# Side-chain swaps in a minibinder against NAD(P)H-dependent oxidoreductase subunit E

The target is subunit E of an NAD(P)H-dependent oxidoreductase from a Planctomycetota bacterium, or possibly one domain of it. Its site combines a helical surface bearing aromatic and aliphatic side chains with neighbouring strands and loops that carry several acidic residues.

Target sequence: MSHPDAHVRNRDLPPIPGPLPVEIRERIFSLIPRYPSKQAVTLPALHLVQDKLRCVPRWAVEEISDILDLSPAEVHDTMSFYGFFRDESDRLGVRRLWVCRSLACALRGADGLLEKASELLGVPVGGTTSDGTLTLELAECLGACEGAPACMIDDEHVHDISDESRMRDLVQRLRNASTGPA

Starting minibinder, 92 residues: GRLDFYLERLRKYLGDDFAFEFMFEIEMAAREVRRRFRAGEISIEELAEFYRELIRLAKDVAANSGSREVRRMLYELAKWISKRLREVEARQ

All structures here are computed, and every outcome is a prediction from scoring a modelled interface, not a measurement. Each variant is built on and compared with the parent, the best design so far. Swaps always refer to binder residues.

## Variant 1: E27->L/R86->Q

Binder E27, in helix 2, lies against target F81 and Y82 and hydrogen-bonds to the latter. Binder R86, in helix 4, forms a salt bridge with target E140. The variant scores below the parent and is dropped. It yields no reliable pose, so loss of the hydrogen bond or the charge pair is only a possible cause.

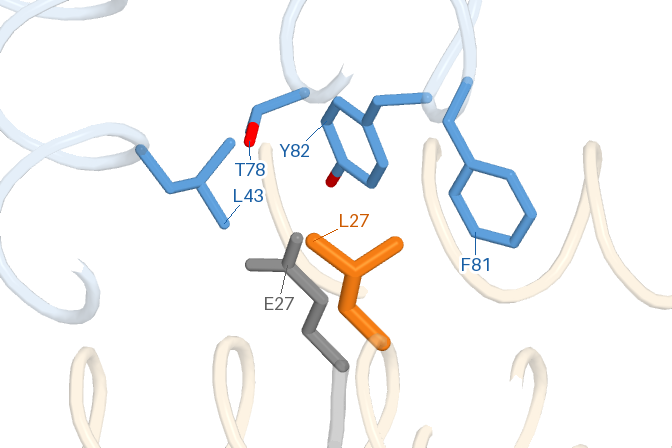
E27->L near target L43, T78, F81 and Y82, with the old side chain gray, the new one orange and target residues blue. Throughout, dashed lines are the polar contacts of just the one model drawn; the text goes by what most predictions agree on, which may be fewer bonds.

## Variant 2: F24->E/Y75->H

Binder F24, in helix 2, rests on target P36 and A40, while binder Y75, in helix 4, meets target M152 and H157. Predicted affinity is far lower, and the parent stays. The variant cannot be placed with confidence. A carboxylate may be costly in the nonpolar surroundings of position 24, although the histidine could also contribute.

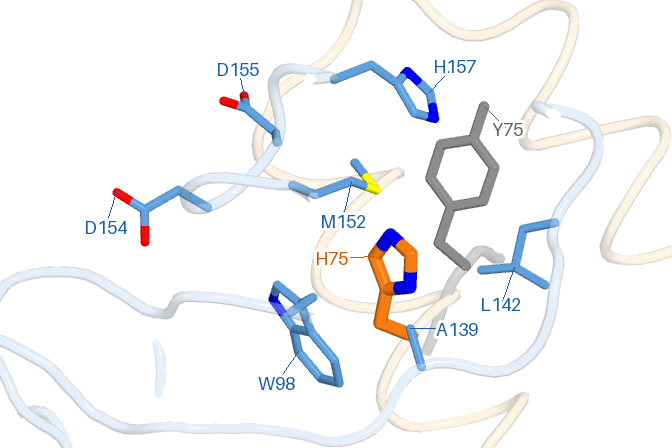
Y75->H among target residues including W98, L142, M152 and H157.

## Variant 3: R68->N/L77->W

Both positions lie in binder helix 4, where R68 touches target D155 and L77 touches target Y82. The variant ranks about level with the parent and is not adopted. In a shifted pose, binder N68 hydrogen-bonds to the backbone of target D155, and the tryptophan spans target Y82 and F84. Binder K79 gains a salt bridge to target E137, but binder E69 approaches the like-charged target D51, and binder R86 loses its packing against target E140. These changes may cancel.

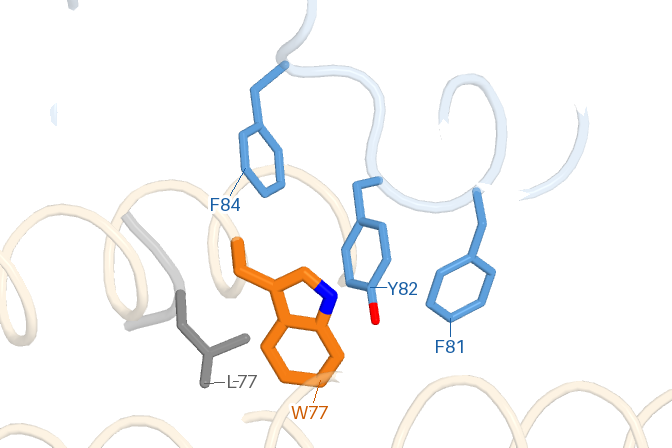
L77->W beside target F81, Y82 and F84.

## Variant 4: E21->S/R31->F

In helix 2, binder E21 grazes target R34 and Y35, and binder R31 pairs with target D77 while leaning on target F81. The swaps are predicted to diminish binding and are discarded. No dependable pose emerges, but phenylalanine cannot replace the salt bridge, which may explain the decline.

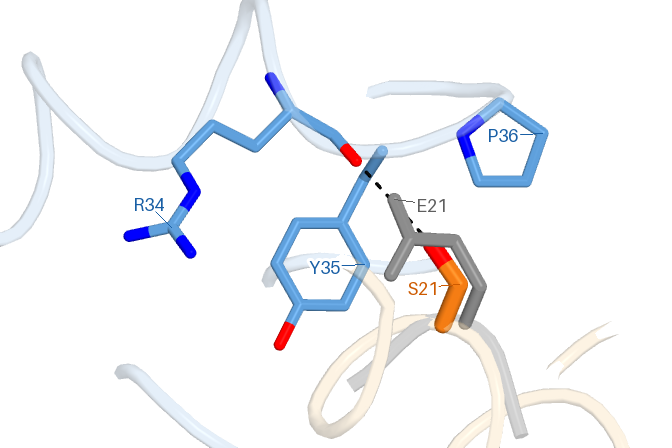
E21->S beside target R34, Y35 and P36.

## Variant 5: F24->M/R68->V

Binder F24 covers target P36 and A40, and binder R68 sits against target D155. This variant ranks lower, leaving the parent in place. Its contacts are uncertain. Both new side chains are nonpolar, which suggests that hydrophobicity alone is not enough at this pair of positions.

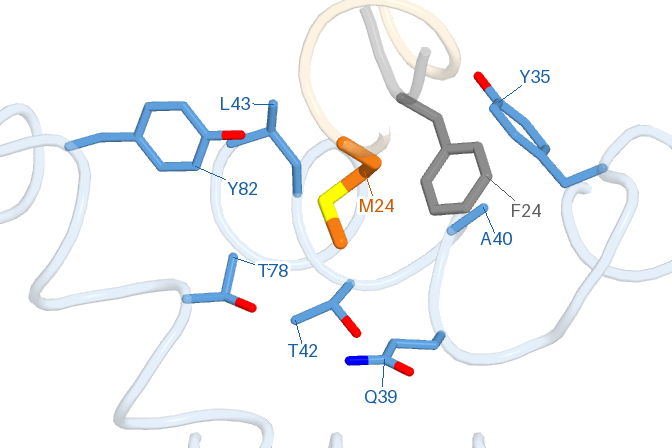
F24->M with target residues including Y35, Q39, A40 and L43.

## Variant 6: D17->E/E27->Y

Binder D17, in a loop, makes a backbone hydrogen bond with target R34. Binder E27 contacts target F81 and hydrogen-bonds to target Y82. The modelled interface improves greatly, and this variant becomes the parent.

Binder E17 has no persistent partner, whereas binder Y27 lies across target D77, T78, F81 and Y82. The pose shifts: binder F20 gains target L43 and H47, and binder M23 forms a backbone hydrogen bond with target Y82. Salt bridges from binder E69 to target R27 and from binder R72 to target D51 disappear. A broad ring plausibly suits this aromatic patch, and it removes a negative charge near target D77, though neither swap is tested alone.

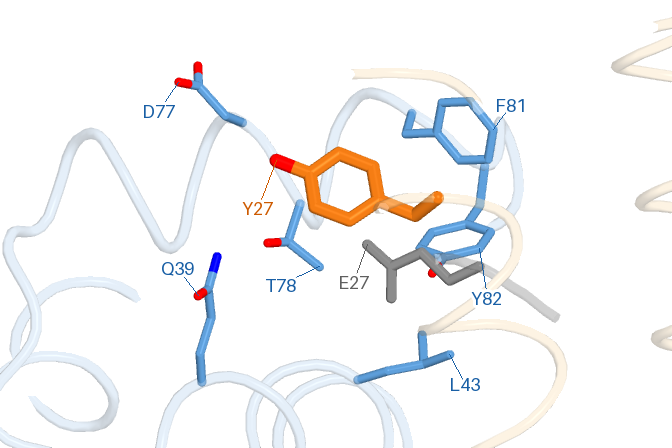
E27->Y with target residues including D77, T78, F81 and Y82.

## Variant 7: R68->E/E76->P

In the new parent, binder R68 touches target D155 and H157 and forms a salt bridge with target E156. Binder E76, also in helix 4, lies against target F84 and W98. The variant scores far below the parent and is rejected. In an altered pose, the glutamate only brushes target M152 and H157, the proline still meets target F84 and W98, and binder E69 loses its hydrogen bond to target H47. Repulsion from the acidic target loop and distortion of the helix by proline are both plausible causes.

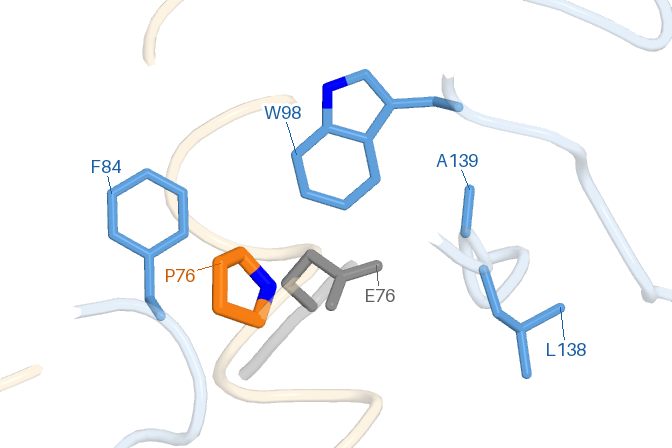
E76->P near target F84, W98, L138 and A139.

## Variant 8: F24->N/M28->K

Binder F24 now sits on target Q39, A40 and T78, and binder M28, one turn along helix 2, also touches target Q39. The modelled interface deteriorates sharply, so the parent is retained. There is no trustworthy pose, but exchanging two neighbouring nonpolar side chains for polar ones may undo their packing.

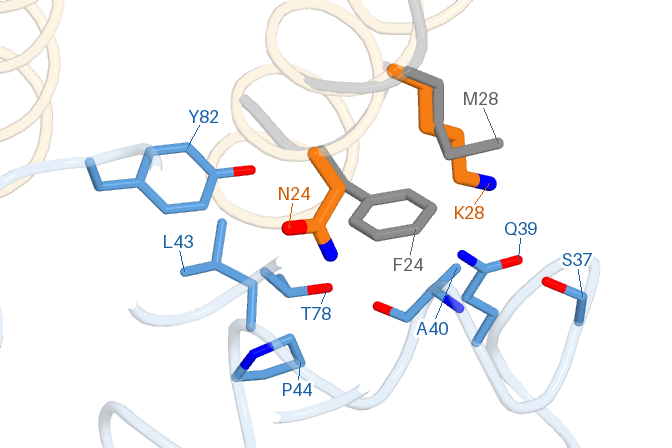
F24->N/M28->K laid onto the parent's pose, with target residues including Q39, A40, L43 and T78.

## Variant 9: M28->A/Y75->A

Binder M28 contacts target Q39, and binder Y75 rests on target loop residues C141 and L142. Predicted affinity is much lower, and neither swap is kept. The binding geometry is unresolved. Alanine is probably too short to maintain one or both of these contacts.

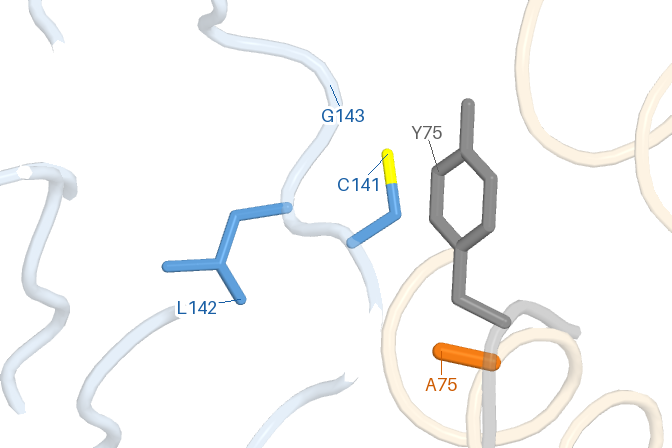
Y75->A laid onto the parent's pose, beside target C141, L142 and G143.

## Variant 10: F24->H/E69->V

Binder F24 meets target Q39, A40 and T78. Binder E69, in helix 4, hydrogen-bonds to target H47 while lying close to the like-charged target D155. The variant ranks far lower and is set aside. No convincing pose is found. Valine cannot supply the side-chain hydrogen bond, and histidine is more polar than phenylalanine, but the two effects cannot be separated here.

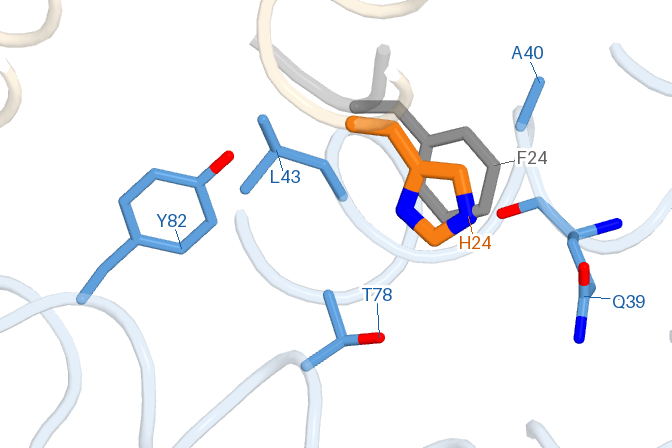
F24->H near target Q39, A40, L43, T78 and Y82.

## Variant 11: F24->Y/R71->K

Binder F24 lies against target Q39, A40 and T78, while binder R71, in helix 4, skims target L142 and G143. The pair is predicted to diminish binding greatly, and the parent stands. Both swaps are conservative, and without a reliable pose the contacts do not explain so large a loss.

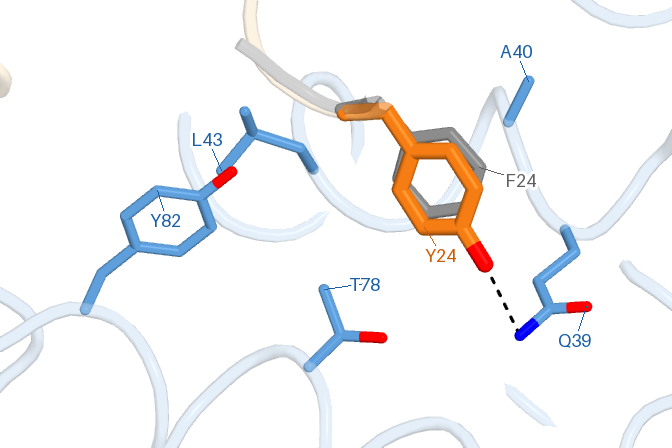
F24->Y near target Q39, A40, L43, T78 and Y82.

## Variant 12: E76->M/W80->N

Binder E76 touches target F84 and W98. One turn along helix 4, binder W80 hydrogen-bonds to the backbone of target F81 and rests on target Y82 and G83. The variant scores above the parent and replaces it.

Binder M76 contacts target F84, and binder N80 preserves the tryptophan's hydrogen bond and packing partners. Binder R68 gains target M152 and a hydrogen bond to target H157. Close like-charge pairs vanish between binder E69 and target D155, and between binder R72 and target R96. Methionine may suit an aromatic neighbour better than a carboxylate does, and asparagine can donate the same bond with less bulk. The credit belongs to the pair.

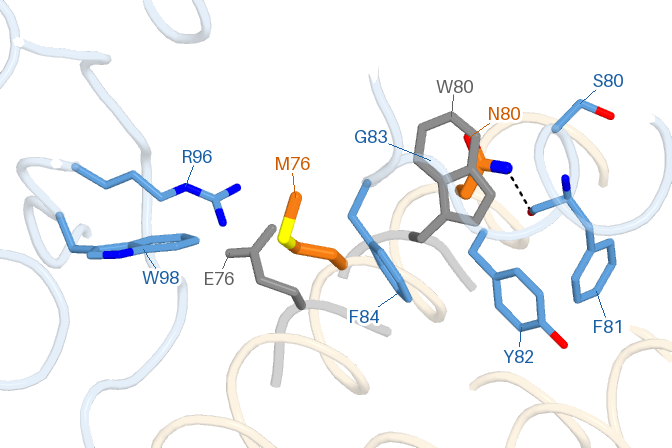
E76->M/W80->N with target residues including F81, Y82, G83, F84 and W98.

## Variant 13: Y75->L/L77->K

In this parent, binder Y75 touches target E140 and C141, and binder L77 lies on target F81 and Y82. Predicted affinity is far lower, so the swaps are discarded. The leucine moves to target L142. The lysine stays against both target rings and hydrogen-bonds to the backbone of target F81, while binder N80 loses its own bond there and its contact with target Y82. Placing a charge in the aromatic patch and displacing the asparagine is a likely cost, though the leucine may share responsibility.

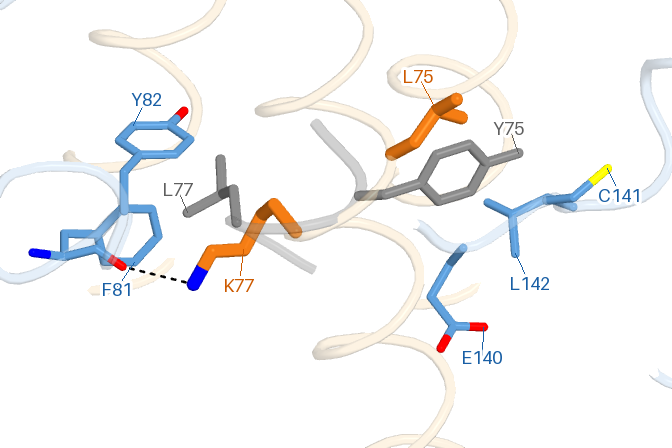
Y75->L/L77->K with target F81, Y82, E140, C141 and L142.

## Variant 14: F18->N/Y75->M

Binder F18, in a loop, has no lasting contact with the target, and binder Y75 meets target E140 and C141. The ranking is essentially unchanged, and the parent is kept. Binder N18 likewise finds no steady partner, while binder M75 and R71 settle against target L142. This packing may compensate for the lost ring.

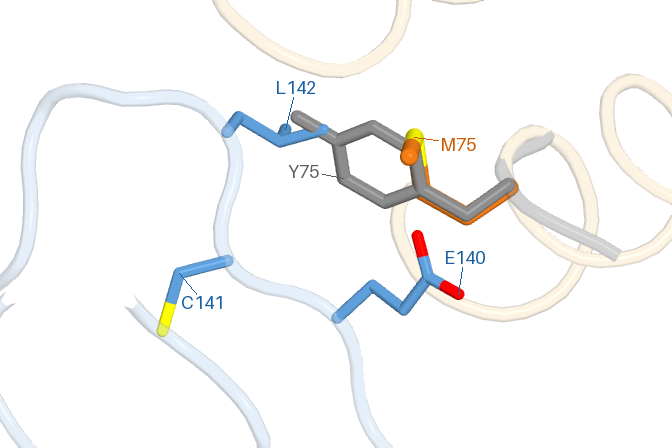
Y75->M beside target E140, C141 and L142.

## Variant 15: Y75->M/R84->K

Binder Y75 rests on target E140 and C141, and binder R84, further along helix 4, touches target F81. The variant scores about the same and is not carried forward. Binder K84 keeps the contact with target F81, but this time the methionine has no stable partner. The tyrosine's contacts therefore seem dispensable in this parent.

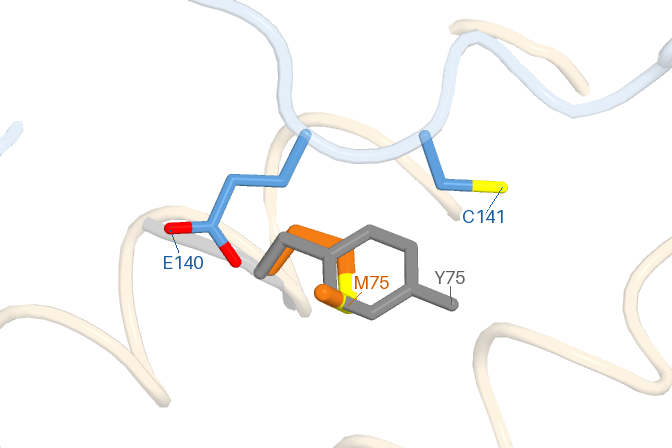
Y75->M beside target E140 and C141.

## Variant 16: E21->I/F24->H

Binder E21 lies against target Y35, and binder F24 against target Q39, A40 and T78. Predicted affinity is about equal to that of the parent, which is retained. The isoleucine covers target Y35 and P36, while the histidine keeps target Q39 and A40 but not T78. The same histidine accompanies a large loss in variant 10. The isoleucine may compensate here, E69->V may account for the earlier loss, or the different parent may matter.

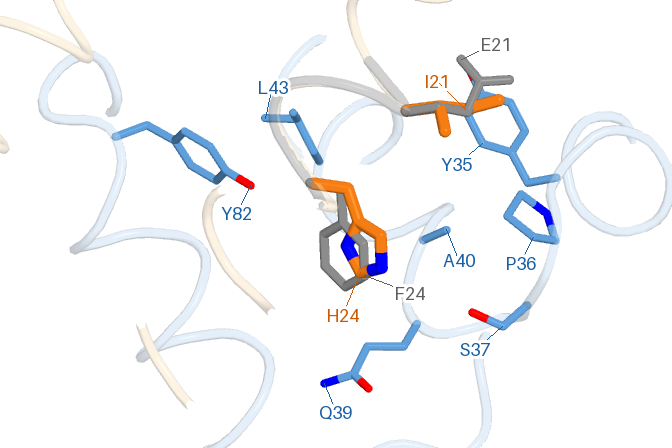
E21->I/F24->H with target residues including Y35, P36, Q39 and A40.

## The final design and what the target favors

The best design is variant 12, which carries D17->E/E27->Y/E76->M/W80->N. It ranks far higher than the start, and its interface is predicted with confidence.

Final sequence: GRLDFYLERLRKYLGDEFAFEFMFEIYMAAREVRRRFRAGEISIEELAEFYRELIRLAKDVAANSGSREVRRMLYMLAKNISKRLREVEARQ

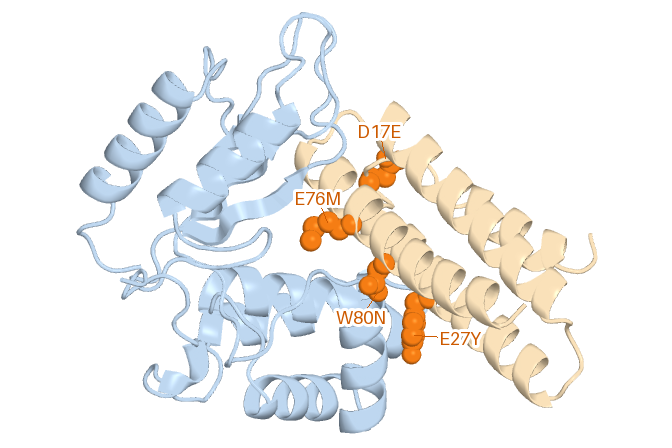
The final complex, with the target pale blue, the binder pale orange and the side chains that differ from the start as orange spheres.

The predictions favor two binder helices gathered around target F81, Y82 and F84. On helix 2, binder F20, M23 and F24 provide nonpolar cover for a target surface that includes A40, L43 and P44. Tyrosine is favored at binder position 27, against target D77, T78 and F81. Phenylalanine is the safest choice at binder position 24, where only histidine paired with E21->I holds level.

On helix 4, the predictions favor nonpolar side chains at binder positions 73, 76, 77 and 81 against the target's rings, and a hydrogen-bond donor at position 80 for the backbone of target F81. Polar contacts complete the modelled interface: binder R68 with target H157, binder E69 with target H47, and binder R72 with target D155. Binder position 75 accepts tyrosine or methionine, and position 84 arginine or lysine.

Because every swap is tested in a pair, the warnings are tentative. The predictions disfavor binder variants with lysine at 77, proline at 76, glutamate at 68, valine at 69, lysine or alanine at 28, histidine, alanine or leucine at 75, and most replacements of F24.